How does an antibody grip a surface with so few handles? This site on a bacterial DUF4399 domain-containing protein is built largely from loops rich in proline, alanine and glycine, with short stretches of strand alongside. It offers little charge to pair with, leaving a binder to work mostly with small nonpolar side chains and exposed backbone.

The target sequence is MAACSGEPAARAVILQPADGDTLGTEVRVVLGAEGVEVVAADGQRVAGRGHHHLFIDTDPTPPGAPIPAGVPGIVHLGTGVGEWTASGLAPGEHRIIAVLAYGDHTPMEGVATDTVRVVVR

The starting antibody Fv is VH: EVQLVESGAEVKKPGSSVKVSCKASGGSFSYYLYSWVRQAPGQGLEWMGGIIPITGKTNYAQKFQGRVTITADRSTSTVYMELSGLRSEDTAVYYCARLILGDSDDDEDLWGRGTLVTVSS VL: QSVLTQPPSASGTPGQRVTISCSGSSSNIGIYDVYWYQQLPGTAPKLLIYRNNNRPSGVPDRFSGSKSGTSASLAISGLRSEDEADYYCATWDRKTPTVVFGGGTKLTVL

Residues are numbered sequentially along each chain, not by an antibody scheme. Antibody residues are labelled heavy or light, and the rest belong to the target. All structures and binding effects here come from computation, not experiment.

At the start, heavy CDR-H1 and CDR-H2 lie against the target's Pro66–Ala69 loop. Heavy CDR-H3 hydrogen-bonds to backbone between Ile74 and Thr79, while the light chain reaches Pro72 and the stretch from Trp84 to Gly88. Each mutant adds one edit to the template, the best design so far.

## Heavy 102 in CDR-H3

The heavy Gly102→Phe mutant is predicted to bind about as well as the template. The glycine only grazes Gly70, Val71, Pro72 and Ile74, whereas the new ring rests against Gly70, Val71 and Pro72. Meanwhile, heavy Leu33 loses its backbone hydrogen bond with Ala69. The added packing and the lost bond may offset each other, and the template keeps its glycine.

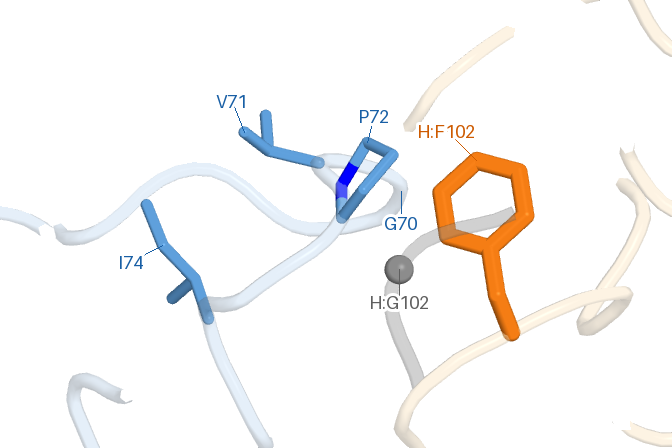
Heavy Gly102→Phe beside target Gly70, Val71, Pro72 and Ile74, with the old residue in gray, the new side chain in orange and the target's residues in blue. Here and below, any dashes link polar atoms that lie close in one sampled model; the text follows the consensus of the predictions, so the two can differ.

## Heavy 101 in CDR-H3

With heavy Leu101→Phe, the antibody is expected to associate with the target more readily than the template does. Leucine and phenylalanine both just brush Gly70, so the contacts don't explain the gain. A flat, stiffer side chain might help settle CDR-H3, but that is conjecture. Heavy Phe101 joins the template.

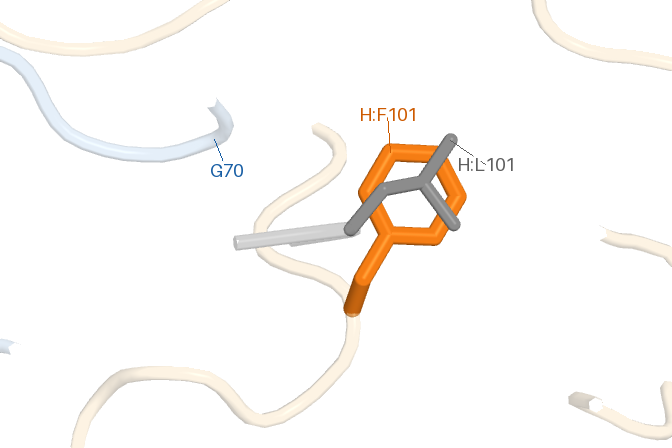
Heavy Leu101→Phe near target Gly70.

## Heavy 31 in CDR-H1

When heavy Tyr31→Phe is modelled, the stability of the complex is essentially unchanged. In the template, the tyrosine packs against His105 and shares a backbone hydrogen bond with Ala69. Phenylalanine keeps both and also contacts Pro66, Ile67, Pro68 and His76. The hydroxyl seems dispensable, but removing it brings no advantage, so tyrosine stays.

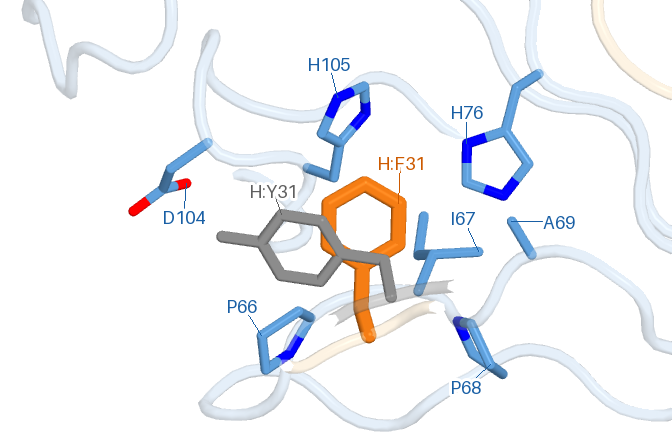
Heavy Tyr31→Phe with target Pro66 through Ala69, His76, Asp104 and His105.

## Light 33 in CDR-L1

If the antibody acquires light Asp33→Leu, the complex is predicted to be far less stable. Both residues make only glancing contact with Ser87 and Gly88, and heavy Asp106 no longer rests on Gly78. These small changes hardly account for so large a drop. Perhaps the position needs a compact polar group, and leucine brings a greasy branch with nothing to bury it against. The edit is dropped.

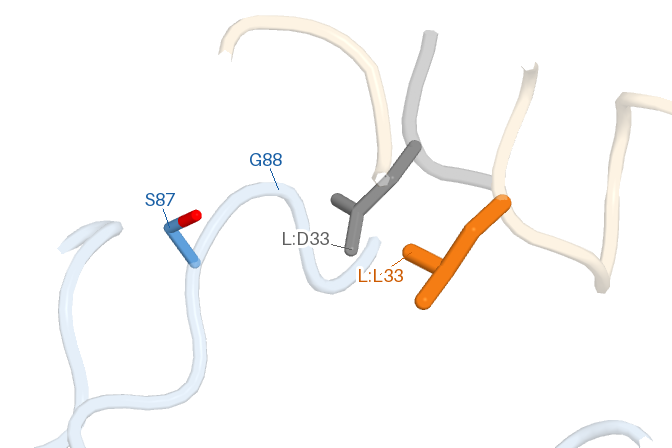
Light Asp33→Leu near target Ser87 and Gly88.

## Back to heavy 102

The heavy Gly102→Tyr mutant is predicted to bind far less tightly than the template. Glycine here only skims Trp84, and with tyrosine the model finds no reliable placement, so there are no new contacts to interpret. Bulk alone is a poor explanation, because phenylalanine was tolerated. The extra hydroxyl may be hard to accommodate, or the neighboring heavy Phe101, absent from that earlier mutant, may change the room available. Glycine remains.

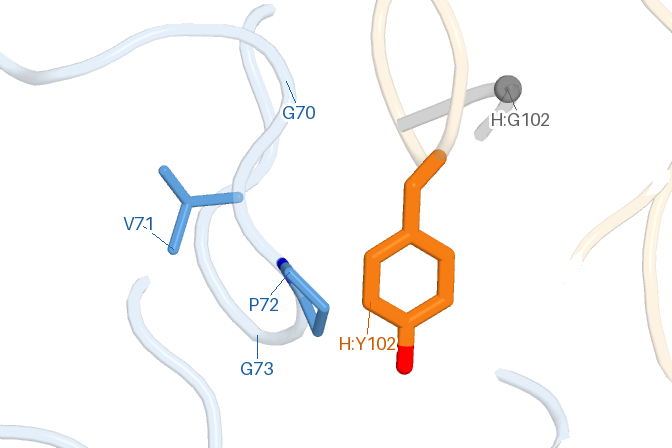
Heavy Gly102→Tyr with target Gly70, Val71, Pro72 and Gly73.

## Heavy 52 in CDR-H2

Heavy Ile52→Phe gives a mutant expected to associate less readily than the template. Isoleucine sits against Pro68, and phenylalanine keeps that contact while extending to Gly70 and Val71. Touching more of the target does not guarantee a better fit: the ring may crowd a spot that the smaller, branched side chain already fills well. Isoleucine is retained.

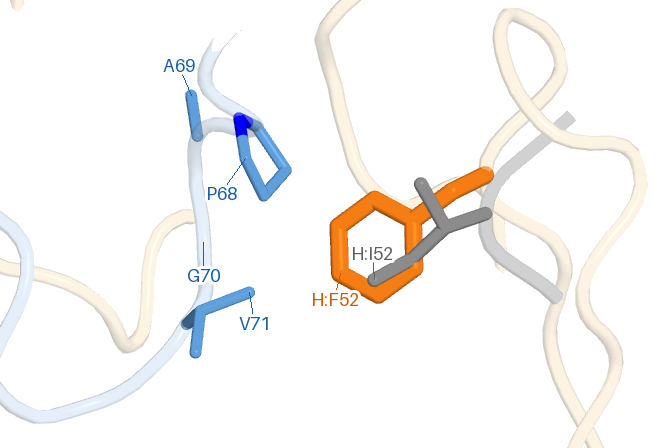
Heavy Ile52→Phe beside target Pro68, Ala69, Gly70 and Val71.

## Heavy 55 in CDR-H2

Modelling heavy Thr55→Tyr stabilizes the complex by a large margin. Threonine has no consistent contact with the target. Tyrosine reaches across to pack against Ala65 and Pro68 and hydrogen-bonds to the backbone of Pro66. Elsewhere, light Lys67 regains a hydrogen bond to the backbone of Gly88.

The chemistry suits this loop. Aromatic faces sit well against proline rings, and a hydroxyl can satisfy an exposed backbone carbonyl. Tyrosine probably helps by offering both from a previously idle position. The template now carries heavy Tyr55 alongside heavy Phe101.

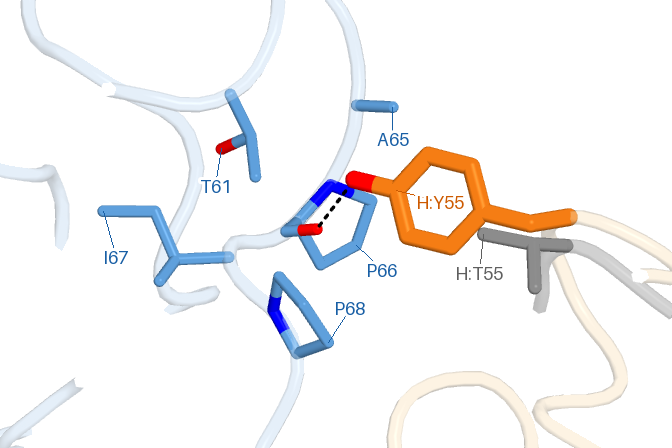
Heavy Thr55→Tyr with target Thr61, Ala65, Pro66, Ile67 and Pro68.

## Heavy 107 in CDR-H3

Once heavy Asp107→Leu is introduced, the complex is predicted to be less stable. Neither residue has a lasting contact with the target, but the interface shifts. Heavy Asp103 gains a backbone hydrogen bond with Ile74 and packs against Val75 and Trp84. In exchange, heavy Leu33 leaves Gly70, and light Arg51 loses its hydrogen bonds with Thr85 and Ser87. The aspartate may help shape CDR-H3, and it stays.

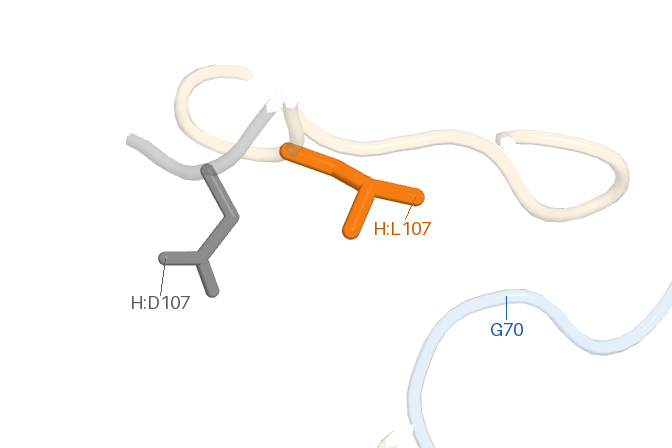
Heavy Asp107→Leu with target Gly70.

## Back to light 33

The light Asp33→Asn mutant is predicted to bind about as tightly as the template. Aspartate brushes Gly88 and asparagine brushes Ser87, while heavy Tyr31 picks up contact with His76 and heavy Asp106 with Thr79. Read alongside the leucine mutant, this suggests that polarity matters here and the negative charge does not. The template is unchanged.

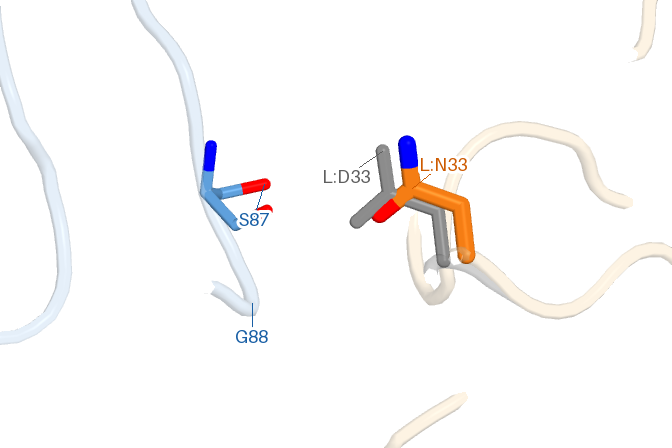
Light Asp33→Asn near target Ser87 and Gly88.

## Light 31 in CDR-L1

With light Ile31→Arg, the computed association is about as favorable as the template's. Isoleucine only grazes Ala90, arginine finds no steady partner, and heavy Tyr31 adds a contact with His76. The position appears to lie on the rim, where a charged side chain can remain in water at little cost. Isoleucine is kept.

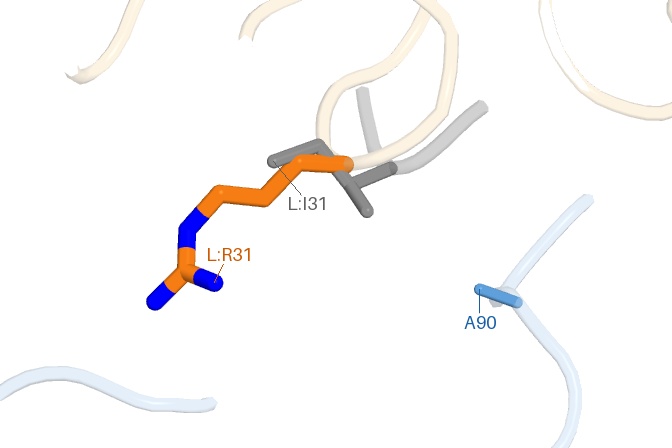
Light Ile31→Arg near target Ala90.

## Light 95 in CDR-L3

In the model, light Lys95→Ser leaves the complex about as stable as before. Neither side chain engages the target consistently, and the loss of light Arg51's backbone hydrogen bond to Ser87 has no evident cost. Neither lysine's length nor its charge seems important here. The edit is not carried forward.

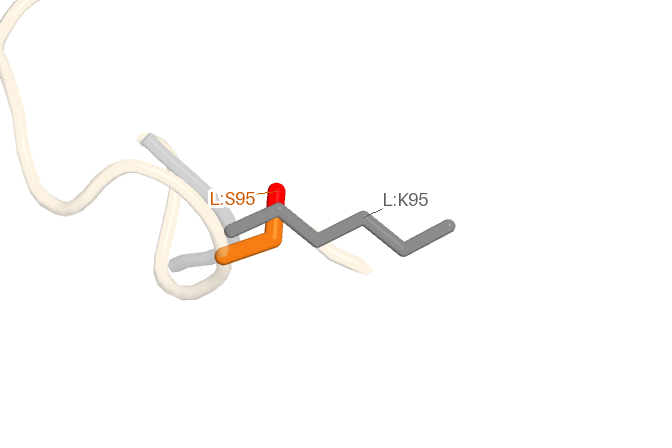
Light Lys95→Ser, with no target residue close enough to show.

## Heavy 33 in CDR-H1

Given heavy Leu33→Pro, the complex is expected to be much less stable. Leucine packs against Gly70 and makes a backbone hydrogen bond with Ala69. Proline, which has no amide hydrogen to donate, keeps the packing but loses the bond. Heavy Ile100 now packs against Gly70, and heavy Phe101 and Gly102 hydrogen-bond to its backbone. However, heavy Ile52 lets go of Pro68, and light Arg51 of Trp84 and Thr85.

The Ala69 bond also vanished with heavy Gly102→Phe at no net cost, so the wider rearrangement probably shares the blame. Leucine stays.

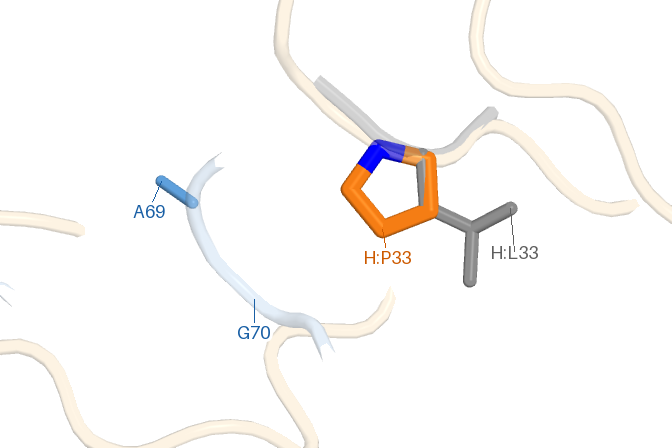
Heavy Leu33→Pro beside target Ala69 and Gly70.

## Light 51 in CDR-L2

The light Arg51→Asn mutant is predicted to bind about as well as the template. Arginine lies against Trp84 and hydrogen-bonds with Thr85 and Ser87, whereas the shorter asparagine merely skims Trp84 and Ser87. The contacts alone would suggest a loss. Possibly they only just repay the cost of immobilizing a long, well-hydrated side chain. The template keeps arginine.

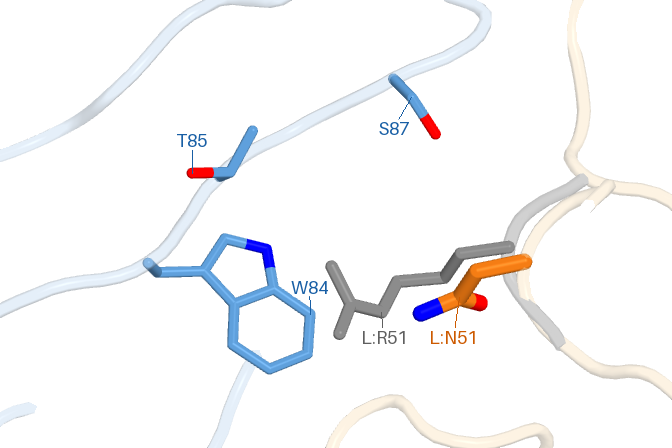
Light Arg51→Asn with target Trp84, Thr85 and Ser87.

## Heavy 100 in CDR-H3

Heavy Ile100→Ser is expected to make the antibody associate less readily than the template. Isoleucine lightly touches Ala69 and Gly70, and serine loses even that. Heavy Asp103 gains packing against Val75 and Trp84, but heavy Asp106 leaves Gly78 and light Arg51 loses its bonds with Thr85 and Ser87. The shift resembles that of heavy Asp107→Leu, hinting that isoleucine also supports the loop. The edit is dropped.

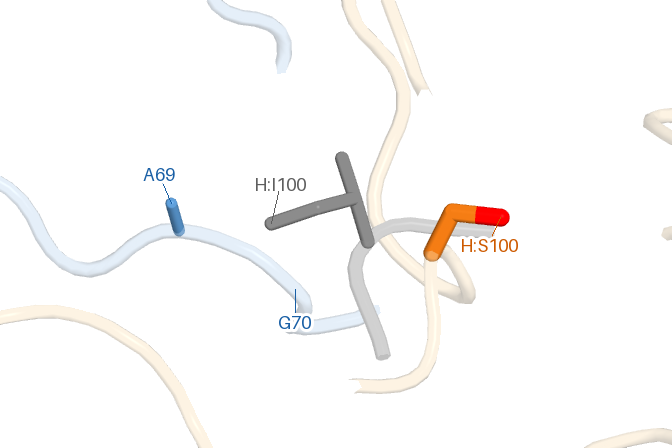
Heavy Ile100→Ser near target Ala69 and Gly70.

## What the target wants

The best design overall is heavy Leu101→Phe + heavy Thr55→Tyr. It is predicted to bind far better than the starting antibody, with a confidently modelled interface.

Its sequence is VH: EVQLVESGAEVKKPGSSVKVSCKASGGSFSYYLYSWVRQAPGQGLEWMGGIIPIYGKTNYAQKFQGRVTITADRSTSTVYMELSGLRSEDTAVYYCARLIFGDSDDDEDLWGRGTLVTVSS VL: QSVLTQPPSASGTPGQRVTISCSGSSSNIGIYDVYWYQQLPGTAPKLLIYRNNNRPSGVPDRFSGSKSGTSASLAISGLRSEDEADYYCATWDRKTPTVVFGGGTKLTVL

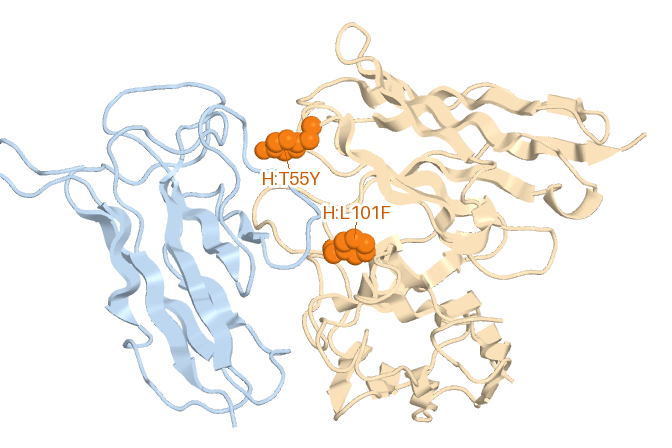
The whole final complex, with the target in pale blue, the antibody in pale orange and the side chains that differ from the start as orange spheres.

The predictions favor covering the target's Ala65–Gly70 loop with nonpolar side chains while hydrogen-bonding to its backbone. That means tyrosine at heavy 55, an aromatic ring at heavy 31, a modest aliphatic residue at heavy 52, and a residue with a free backbone amide at heavy 33. Heavy Tyr32 and Ile54 add packing there, heavy Asp103, Asp105 and Asp106 hold the His76–Thr79 stretch, and light Tyr32 and Trp92 cover Pro72, though none of these was varied.

Within heavy CDR-H3, the models prefer Ile100, Phe101 and Asp107 despite their scant contact with the target. Light 33 appears to need a small polar residue, while light 31, 51 and 95 each tolerate the replacement tried. The predictions argue against proline at heavy 33, phenylalanine at heavy 52, serine at heavy 100, tyrosine at heavy 102 next to heavy Phe101, and leucine in place of aspartate at heavy 107 or light 33.